The target is a bacterial RNA polymerase sigma-70 region 2 domain-containing protein.

Target sequence: MAGHTDKEEKEFVQLLVTHQSVIRAYVISLLPGLAEAEDVIQNTNEVLWTKRESFELGTNFKAWALTTARFQVMALQQTLKKENRAPLDEDVFNLIAE

Starting minibinder sequence: NDDDDIKLIKLIIYLIQVIKSLNQVIEMYENGEIDEDDYEEFSERLIKKIKITMVLILYVIKKKKKDDDDDQ

A model of the two together, with the target as the first chain:
Amino acid sequence: MAGHTDKEEKEFVQLLVTHQSVIRAYVISLLPGLAEAEDVIQNTNEVLWTKRESFELGTNFKAWALTTARFQVMALQQTLKKENRAPLDEDVFNLIAE
Amino acid sequence: NDDDDIKLIKLIIYLIQVIKSLNQVIEMYENGEIDEDDYEEFSERLIKKIKITMVLILYVIKKKKKDDDDDQ
């Protein structure tokens, strides 16, 4: 797979760093008060970094990053549900999450 | 009953957690870490969770009171 140049990698890192606050705010708005929110933020950053060469620089980085974060939130919620560690019953969560 | 007590405790803990997250989002906006559009979206989501959680808390309290009266 074609890689980024050194300049393109610096530009990607700058995008990643400057969007950390919005990624965090988005995740905590979906997972309020959960310690696992930090794991979701970390996993999101790992996915963004792993897929950095498929992201087209100059396009909407924020939308791509928050979509990635949303998928990581959904994955955590599914894991917590399977492990009976969800903070709320599923029917209650669905009412609140709307 | 014990199920309603557990449900009520879980809802109260969740409410506290949502309020803490809302305070974090407010602080991030005041510090310039997120812009106004993002602040409005994320805070409105959290405020909606607060409102629905409070309604559910009141519903559970009312249900517990009714069940206690019926068991008399």
């Amino acid at each position: 797979m074609a890689g980024h140049t050194d300049k393109e990698e610096k530009e990607f890192v700058q995008l990643l760093v400057t969007h950390q606050s919005v990624i965090r705010a988005y995740v905590i708005s979906l997972l309020p008060g959960l310690a696992e929110a930090e794991d979701v933020i970390q996993n999101t950053n790992e996915v963004l970094w792993t897929k950095r060469e498929s992201f087209e620089l100059g396009t909407n980085f924020k939308a791509w990053a928050l979509t990635t974060a949303r998928f990581q939130v959904m994955a955590l919620q599914q894991t917590l549900k399977k492990e009976n560690r969800a903070p709320l019953d599923e029917d209650v969560f669905n009412l609140i999450a709307e | 009953n014990d199920d309603d007590d557990i449900k009520l405790i879980k809802l109260i803990i969740y409410l506290i957690q949502v309020i803490k997250s809302l305070n974090q989002v407010i602080e991030m906006y005041e510090n310039g870490e997120i812009d106004e559009d993002d602040y409005e979206e994320f805070s409105e989501r959290l405020i909606k969770k607060i409102k629905i959680t409070m309604v559910l808390i009141l519903y559970v309290i009312k249900k517990k009171k009714k069940d206690d009266d019926d068991d008399q």

All structures and binding outcomes here come from prediction, and none has been measured.

Problem: Trial 1 makes K10R+L11Q+M28F in the binder's first helix. Lys10 and Leu11 only brush the target around Leu88, while Met28 rests on target Ser21, Arg24 and Ala25. What happens?

Solution: Computed binding goes down sharply. Phe28 keeps methionine's partners, but Arg10 and Gln11 find no lasting ones, and binder Tyr14 leaves target Ile96. Making position 11 polar may weaken a hydrophobic edge, though the rigid ring at 28 could also be responsible.

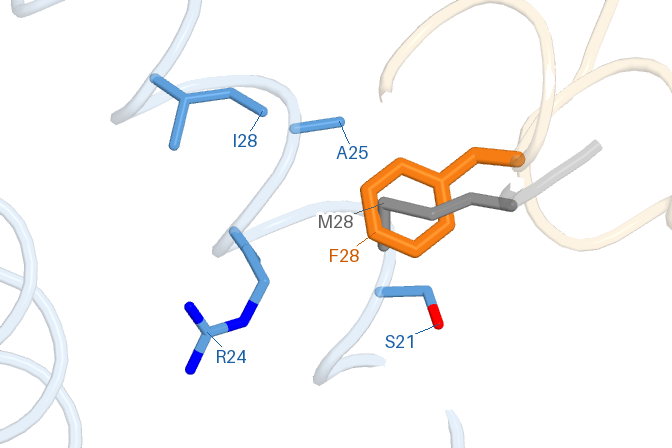
M28F beside target Ser21, Arg24, Ala25 and Ile28, with the old side chain gray, the new one orange and the target's residues blue. The close-ups each come from a single predicted structure, whose polar contacts are dashed; some don't hold up in repeat predictions, and the text doesn't count them.

Problem: Trial 2 makes K7A+R45H+L46F. Binder Lys7 grazes target Asp89. In the second helix, Arg45 hydrogen-bonds to target Ser29 and lies against Leu30, and Leu46 covers Ser29 and Pro32. How does the variant fare?

Solution: It is predicted to destabilize the complex greatly. Ala7 makes no stable contact, His45 lacks the hydrogen bond, and Phe46 trades target Pro32 for Ile28. Binder Phe42 also leaves target Ser29, suggesting that the new rings disturb a close fit.

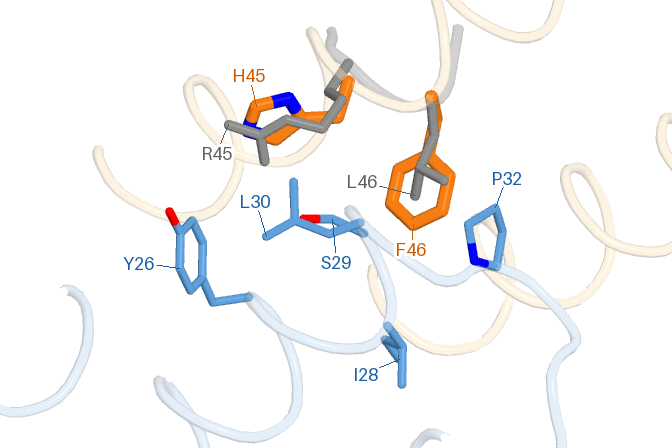
R45H and L46F with target Tyr26, Ile28, Ser29, Leu30 and Pro32.

Problem: Trial 3 makes D38N+L46V in the second helix. Binder Asp38 touches target Val22 and forms a salt bridge with Lys62, while Leu46 spans target Ser29 and Pro32. What is the effect?

Solution: The pair is computed to be highly unfavorable. Neutral Asn38 replaces the salt bridge with a hydrogen bond, and the shorter Val46 no longer reaches target Pro32. The two losses may add up, but neither is tested alone.

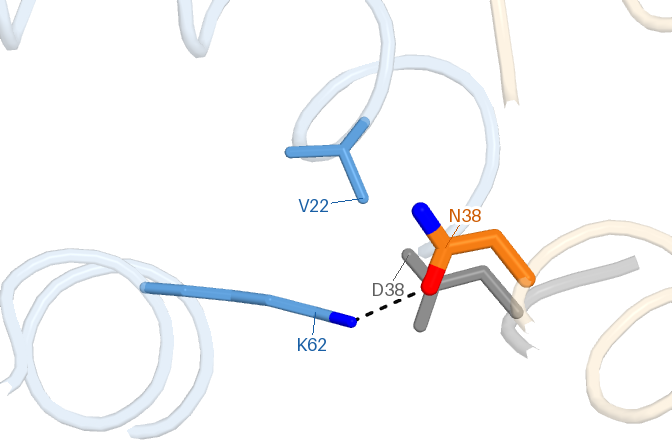
D38N with target Val22 and Lys62.

Problem: Trial 4 makes D38W+L46N, again replacing the binder's partners for target Lys62 and Pro32. Which way does the prediction move?

Solution: Computed binding drops steeply, and the binder cannot be placed reliably. Tryptophan may be too bulky beside target Lys62, and polar asparagine is probably a poor cover for a proline ring.

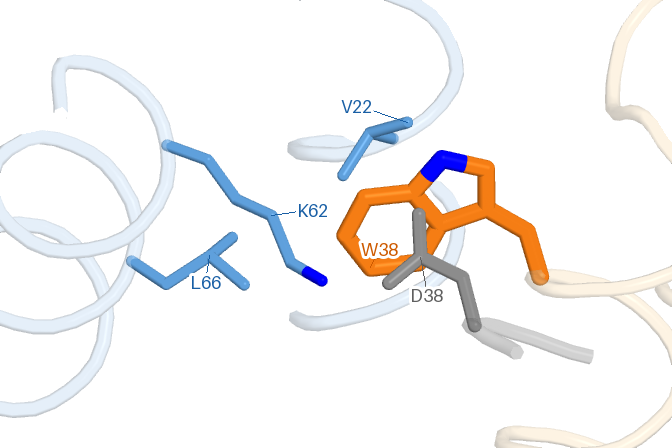
D38W with target Val22, Lys62 and Leu66.

Problem: Trial 5 makes E33A+D38H+F42M. Glu33, in the binder's loop, skims target Ser21, and Asp38 pairs with target Lys62. Phe42, in the second helix, sits on target Val22, Ala25, Tyr26 and Ser29. What follows?

Solution: The substitutions are predicted to destabilize the complex severely, leaving no dependable binding arrangement. Flexible methionine may fail to fill the space of phenylalanine's flat ring, although two negative charges disappear at the same time.

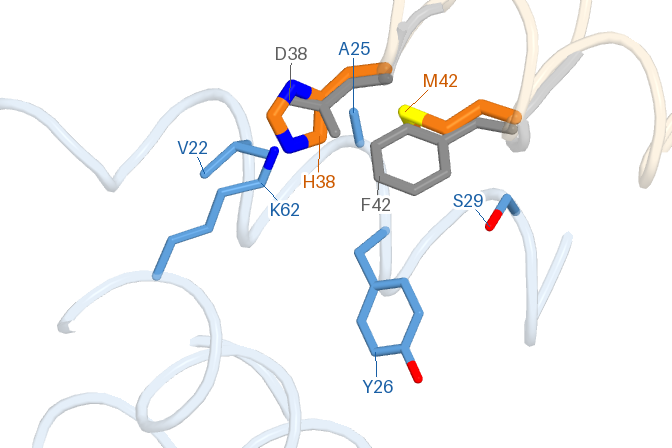
F42M and D38H, overlaid on the earlier design's pose, with target Val22, Ala25, Tyr26, Ser29 and Lys62.

Problem: Trial 6 makes L11Y+L46F. Binder Leu11 lightly touches target Leu88 and Val92, and Leu46 lies over target Ser29 and Pro32. How do aromatic rings do here?

Solution: Computed binding falls a long way. Tyr11 settles against target Leu88, but Phe46 again shifts from Pro32 to Ile28, and binder Leu56 loses target Ile96. Both Phe46 variants fare badly, so this ring may push the second helix out of position.

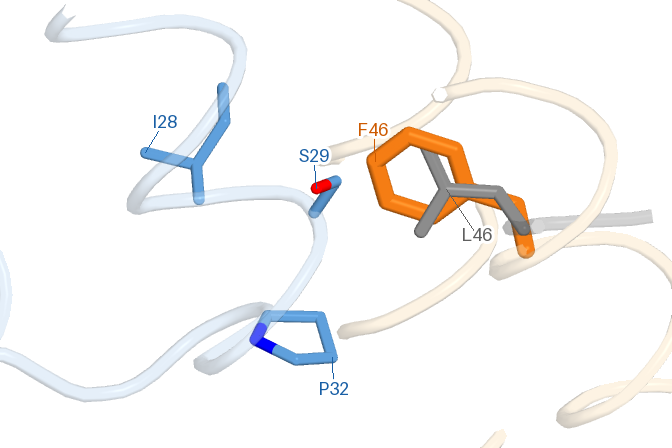
L46F with target Ile28, Ser29 and Pro32.

Problem: Trial 7 makes V18N+I34R+F42H. Binder Val18, in the first helix, touches target Pro32, while the loop's Ile34 and the second helix's Phe42 share target Val22 and Ala25. What is the result?

Solution: The set is computed to be very unfavorable, and the binder's position becomes uncertain. Three hydrophobic side chains turn polar or charged, and burying them against a largely nonpolar surface probably costs too much in lost hydration.

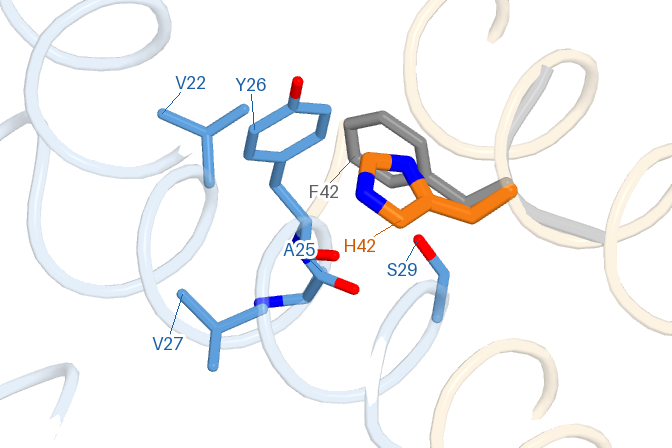
F42H, overlaid on the earlier design's pose, with target Val22, Ala25, Tyr26, Val27 and Ser29.

Problem: Trial 8 makes Q17Y+S21F+F42M. In the binder's first helix, Gln17 touches target Gly33, and Ser21 meets target Pro32 and hydrogen-bonds to the Gly33 backbone. Phe42 covers the target helix from Val22 to Ser29. What changes?

Solution: Computed binding goes far down, with no trustworthy placement. Two large rings may crowd the target's loop, and Phe21 has no side-chain group for the hydrogen bond. F42M, shared with trial 5, is another suspect.

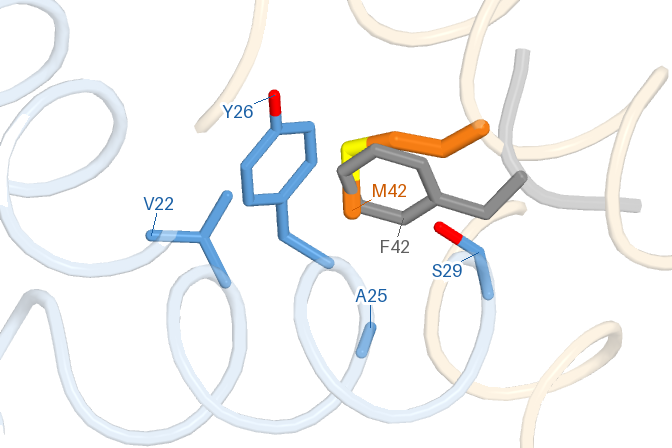
F42M with target Val22, Ala25, Tyr26 and Ser29.

Problem: Trial 9 makes Q17H+V18A in the first helix, where binder Gln17 touches target Gly33 and Val18 touches target Pro32. How does it compare?

Solution: The pair is predicted to stabilize the complex, and this design becomes the running best. His17 and Ala18 keep the same partners. Binder Asp35 gains a salt bridge with target Lys62, while binder Ser21 loses its hydrogen bond. Small, helix-favoring alanine may seat the helix better against the proline, but the contacts do not clearly explain the gain.

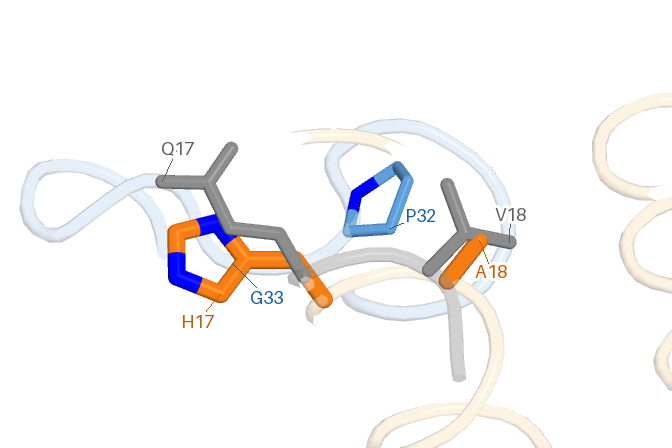
Q17H and V18A with target Pro32 and Gly33.

Problem: Trial 10 adds E41L+R45H+I52A to the running best's second helix. Binder Glu41 grazes target Tyr26, Arg45 hydrogen-bonds to target Ser29, and Ile52 rests on target Leu95 and Ile96. What do they do?

Solution: Computed binding declines heavily. Leu41 has no regular partner, and His45 only brushes target Ser29. Ala52 meets target Phe93, Ile96 and Ala97, while binder Tyr14 and Lys49 leave Ile96. The smaller side chain may let the target's terminal segment repack less favorably, and histidine again fails to reproduce arginine's hydrogen bond.

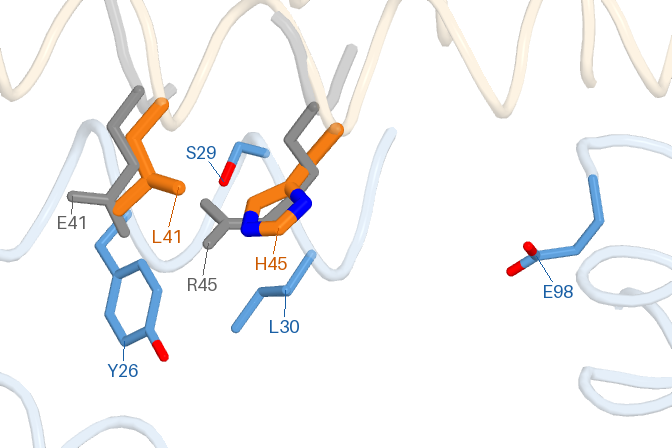
R45H and E41L with target Tyr26, Ser29, Leu30 and Glu98.

Problem: Trial 11 makes S21E+Y59K. Binder Ser21 now touches target Ile28 and Pro32, and Tyr59, late in the second helix, has no consistent partner. What is the outcome?

Solution: The combination is computed to be strongly unfavorable. Glu21 keeps both contacts and restores a hydrogen bond to the target's Gly33 backbone, while Lys59 remains unengaged, so the contacts do not explain the loss. Lys59 might strain a stretch of the binder already rich in lysine.

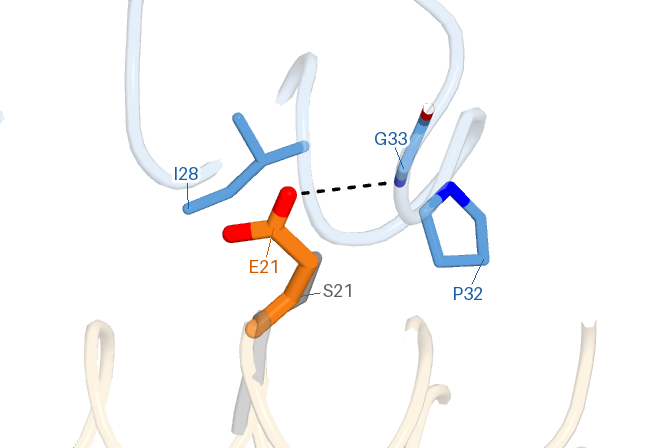
S21E with target Ile28, Pro32 and Gly33.

Problem: Trial 12 makes K7M+L46H+L56I. Binder Lys7 skims target Asp89, while in the second helix Leu46 covers target Ser29 and Pro32 and Leu56 meets Ile96. What is predicted?

Solution: Computed binding plunges, and no convincing arrangement emerges. Like asparagine in trial 4, histidine puts polar atoms at position 46, where they probably bury poorly. Isoleucine's different branching may also matter at 56.

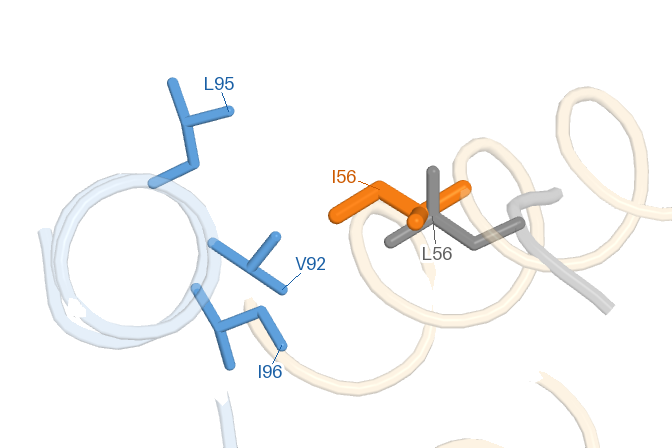
L56I with target Val92, Leu95 and Ile96.

Problem: Trial 13 makes L11H+S21R+I34L. Binder Leu11 lightly touches target Leu88, Val92 and Ile96, Ser21 meets target Ile28 and Pro32, and Ile34 sits on target Val22 and Ala25. How does this set do?

Solution: It is predicted to destabilize the complex markedly, and the binder's placement is unresolved. Arginine may be too long beside the target's loop, and histidine too polar for its hydrophobic neighbors, but the individual effects are unknown.

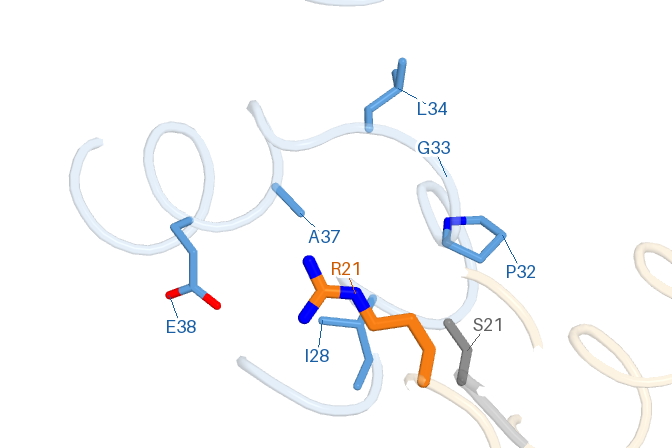
S21R with target Ile28, Pro32, Gly33, Leu34, Ala37 and Glu38.

Problem: Trial 14 makes S21A+R45I+L46V. Binder Ser21 touches target Ile28 and Pro32, Arg45 hydrogen-bonds to target Ser29, and Leu46 spans Ser29 and Pro32. What happens?

Solution: Computed binding is about unchanged, and the running best stays. Ala21 keeps only target Pro32, Val46 keeps only Ser29, and Ile45 lies against Tyr26 and Ser29 without the hydrogen bond. New packing, including binder Phe42 on target Leu66 and Lys49 on Leu30, may compensate. Valine at 46 is thus tolerable in some combinations, despite trial 3.

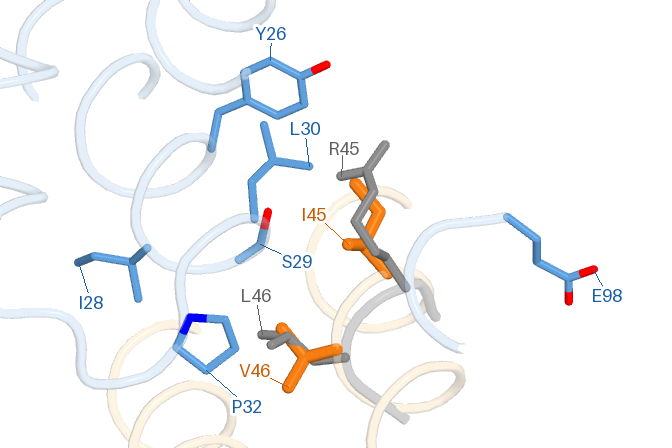
R45I and L46V with target Tyr26, Ile28, Ser29, Leu30, Pro32 and Glu98.

Problem: Trial 15 makes S21E+V25I+D38S. In the binder's first helix, Ser21 touches target Ile28 and Pro32, and Val25 touches Ile28. Asp38 contacts target Val22 and forms a salt bridge with Lys62. What is the net effect?

Solution: Computed binding goes up, and all three substitutions join the running best. Glu21 hydrogen-bonds to the target's Gly33 backbone, and Ile25 reaches target Ala25 as well as Ile28. Ser38 hydrogen-bonds to target Lys62, which binder Asp35 still pairs with. Fuller hydrophobic packing and the added backbone bond plausibly help, though no substitution earns the credit alone.

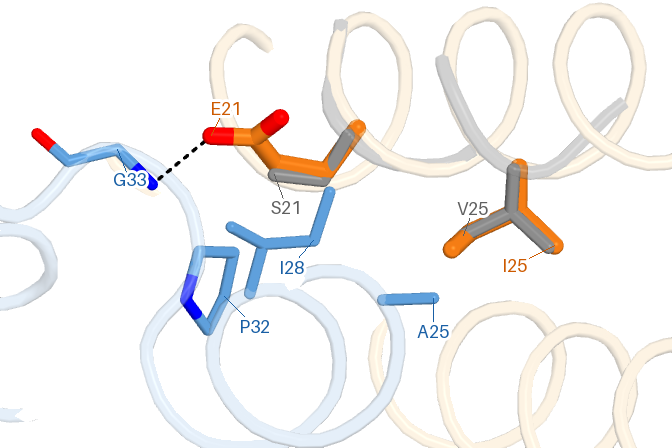
S21E and V25I with target Ala25, Ile28, Pro32 and Gly33.

Problem: Trial 16 adds Q24K+Y59K+K64M to the running best. Binder Gln24, in the first helix, touches target Ile28, while Tyr59 and Lys64 have no lasting target contacts. What results?

Solution: The change is computed to be very unfavorable. Lys24 still touches target Ile28 and the other two stay unengaged, so the contacts offer no explanation. Repulsion from nearby target Arg24 is possible, as is a cost from Y59K, shared with trial 11.

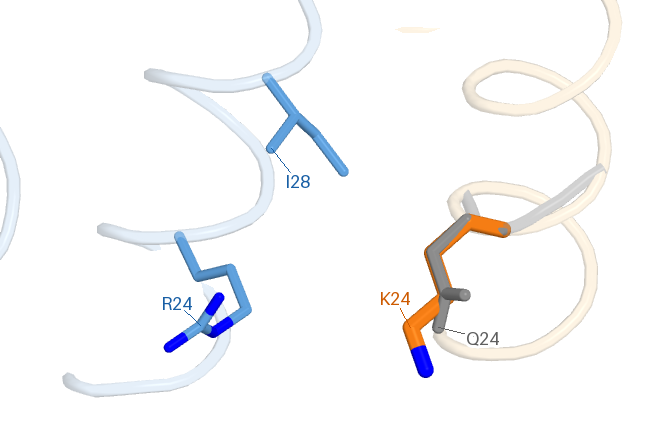
Q24K with target Arg24 and Ile28.

Problem: Trial 17 makes I25R+F42Y+L56H. Binder Ile25 rests on target Ala25 and Ile28, Phe42 on Val22, Ala25, Tyr26 and Ser29, and Leu56 on Leu95 and Ile96. How does it fare?

Solution: These substitutions are predicted to destabilize the complex badly, and no reliable placement is found. Each brings a charge or polar group into hydrophobic packing, where it probably lacks a partner to replace water.

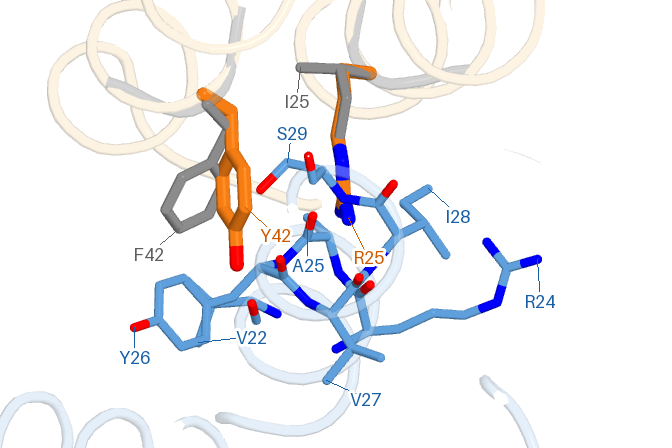
F42Y and I25R, overlaid on the earlier design's pose, with target Val22, Arg24, Ala25, Tyr26, Val27, Ile28 and Ser29.

Problem: Trial 18 makes K7M+L56W. Binder Lys7, early in the first helix, grazes target Asp89, and Leu56 lies against target Leu95 and Ile96. Which way does it go?

Solution: Computed binding goes down. Met7 only brushes target Leu88, Trp56 only brushes Ile96, and binder Ala18 leaves target Pro32. Tryptophan's larger surface yields less packing, suggesting that shape matters more than size at 56.

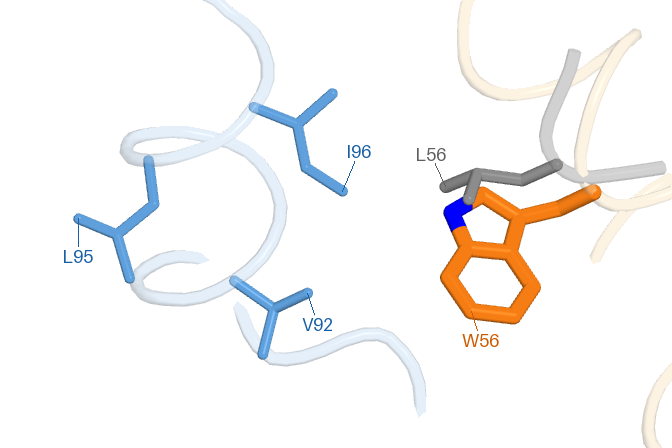
L56W with target Val92, Leu95 and Ile96.

Problem: Trial 19 makes R45I+Y59K. Binder Arg45 hydrogen-bonds to target Ser29 and touches Leu30 and Glu98, while Tyr59 has no consistent partner. What is the effect?

Solution: The pair is computed to be unfavorable. Ile45 keeps target Ser29 and Leu30 but loses the hydrogen bond and Glu98, and Lys59 stays unengaged. The salt bridge from binder Lys10 to target Asp89 also disappears. Since R45I appears in the neutral trial 14 and every Y59K variant loses ground, Y59K is a plausible contributor.

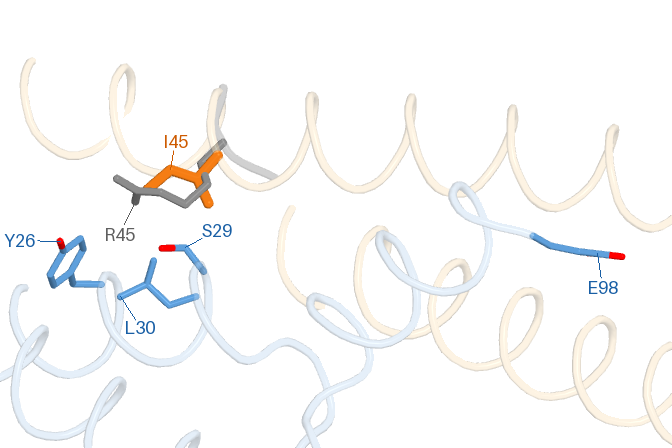
R45I with target Tyr26, Ser29, Leu30 and Glu98.

The best design overall comes from trial 15. It carries Q17H+V18A+S21E+V25I+D38S, has a confidently modelled interface and is predicted to bind better than the start.

Final sequence: NDDDDIKLIKLIIYLIHAIKELNQIIEMYENGEIDEDSYEEFSERLIKKIKITMVLILYVIKKKKKDDDDDQ

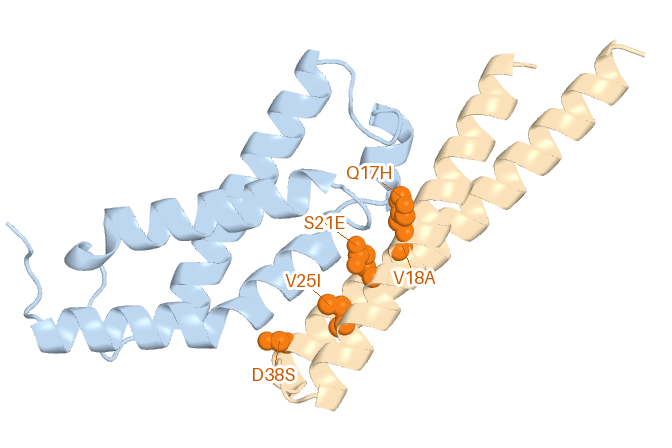
The whole final complex, with the target pale blue, the binder pale orange and the side chains that differ from the start as orange spheres.

The predictions favor a hydrophobic face on the target helix from Ser21 to Ser29, supplied by binder Ile25, Met28, Ile34 and Phe42. Every variant replacing Phe42 loses a reliable placement, although each has other substitutions too. Around target Pro32 and Gly33, the favored set is binder His17, a small Ala18, a hydrogen-bonding Glu21 and an aliphatic residue at 46, with leucine the best supported. Binder Tyr14, Ile52 and Leu56 cover the target's hydrophobic segment around Ile96.

Polar contacts complete the modelled interface: binder Asp35 and Ser38 with target Lys62, binder Lys10 with target Asp89, and binder Arg45 with target Ser29. Because substitutions are always tested in groups, the cautions are inferences. The predictions argue against polar or charged side chains at binder positions 25, 34, 42, 46 and 56, against bulky rings at 21, 38, 46 and 56, and against histidine at 45 or lysine at 59.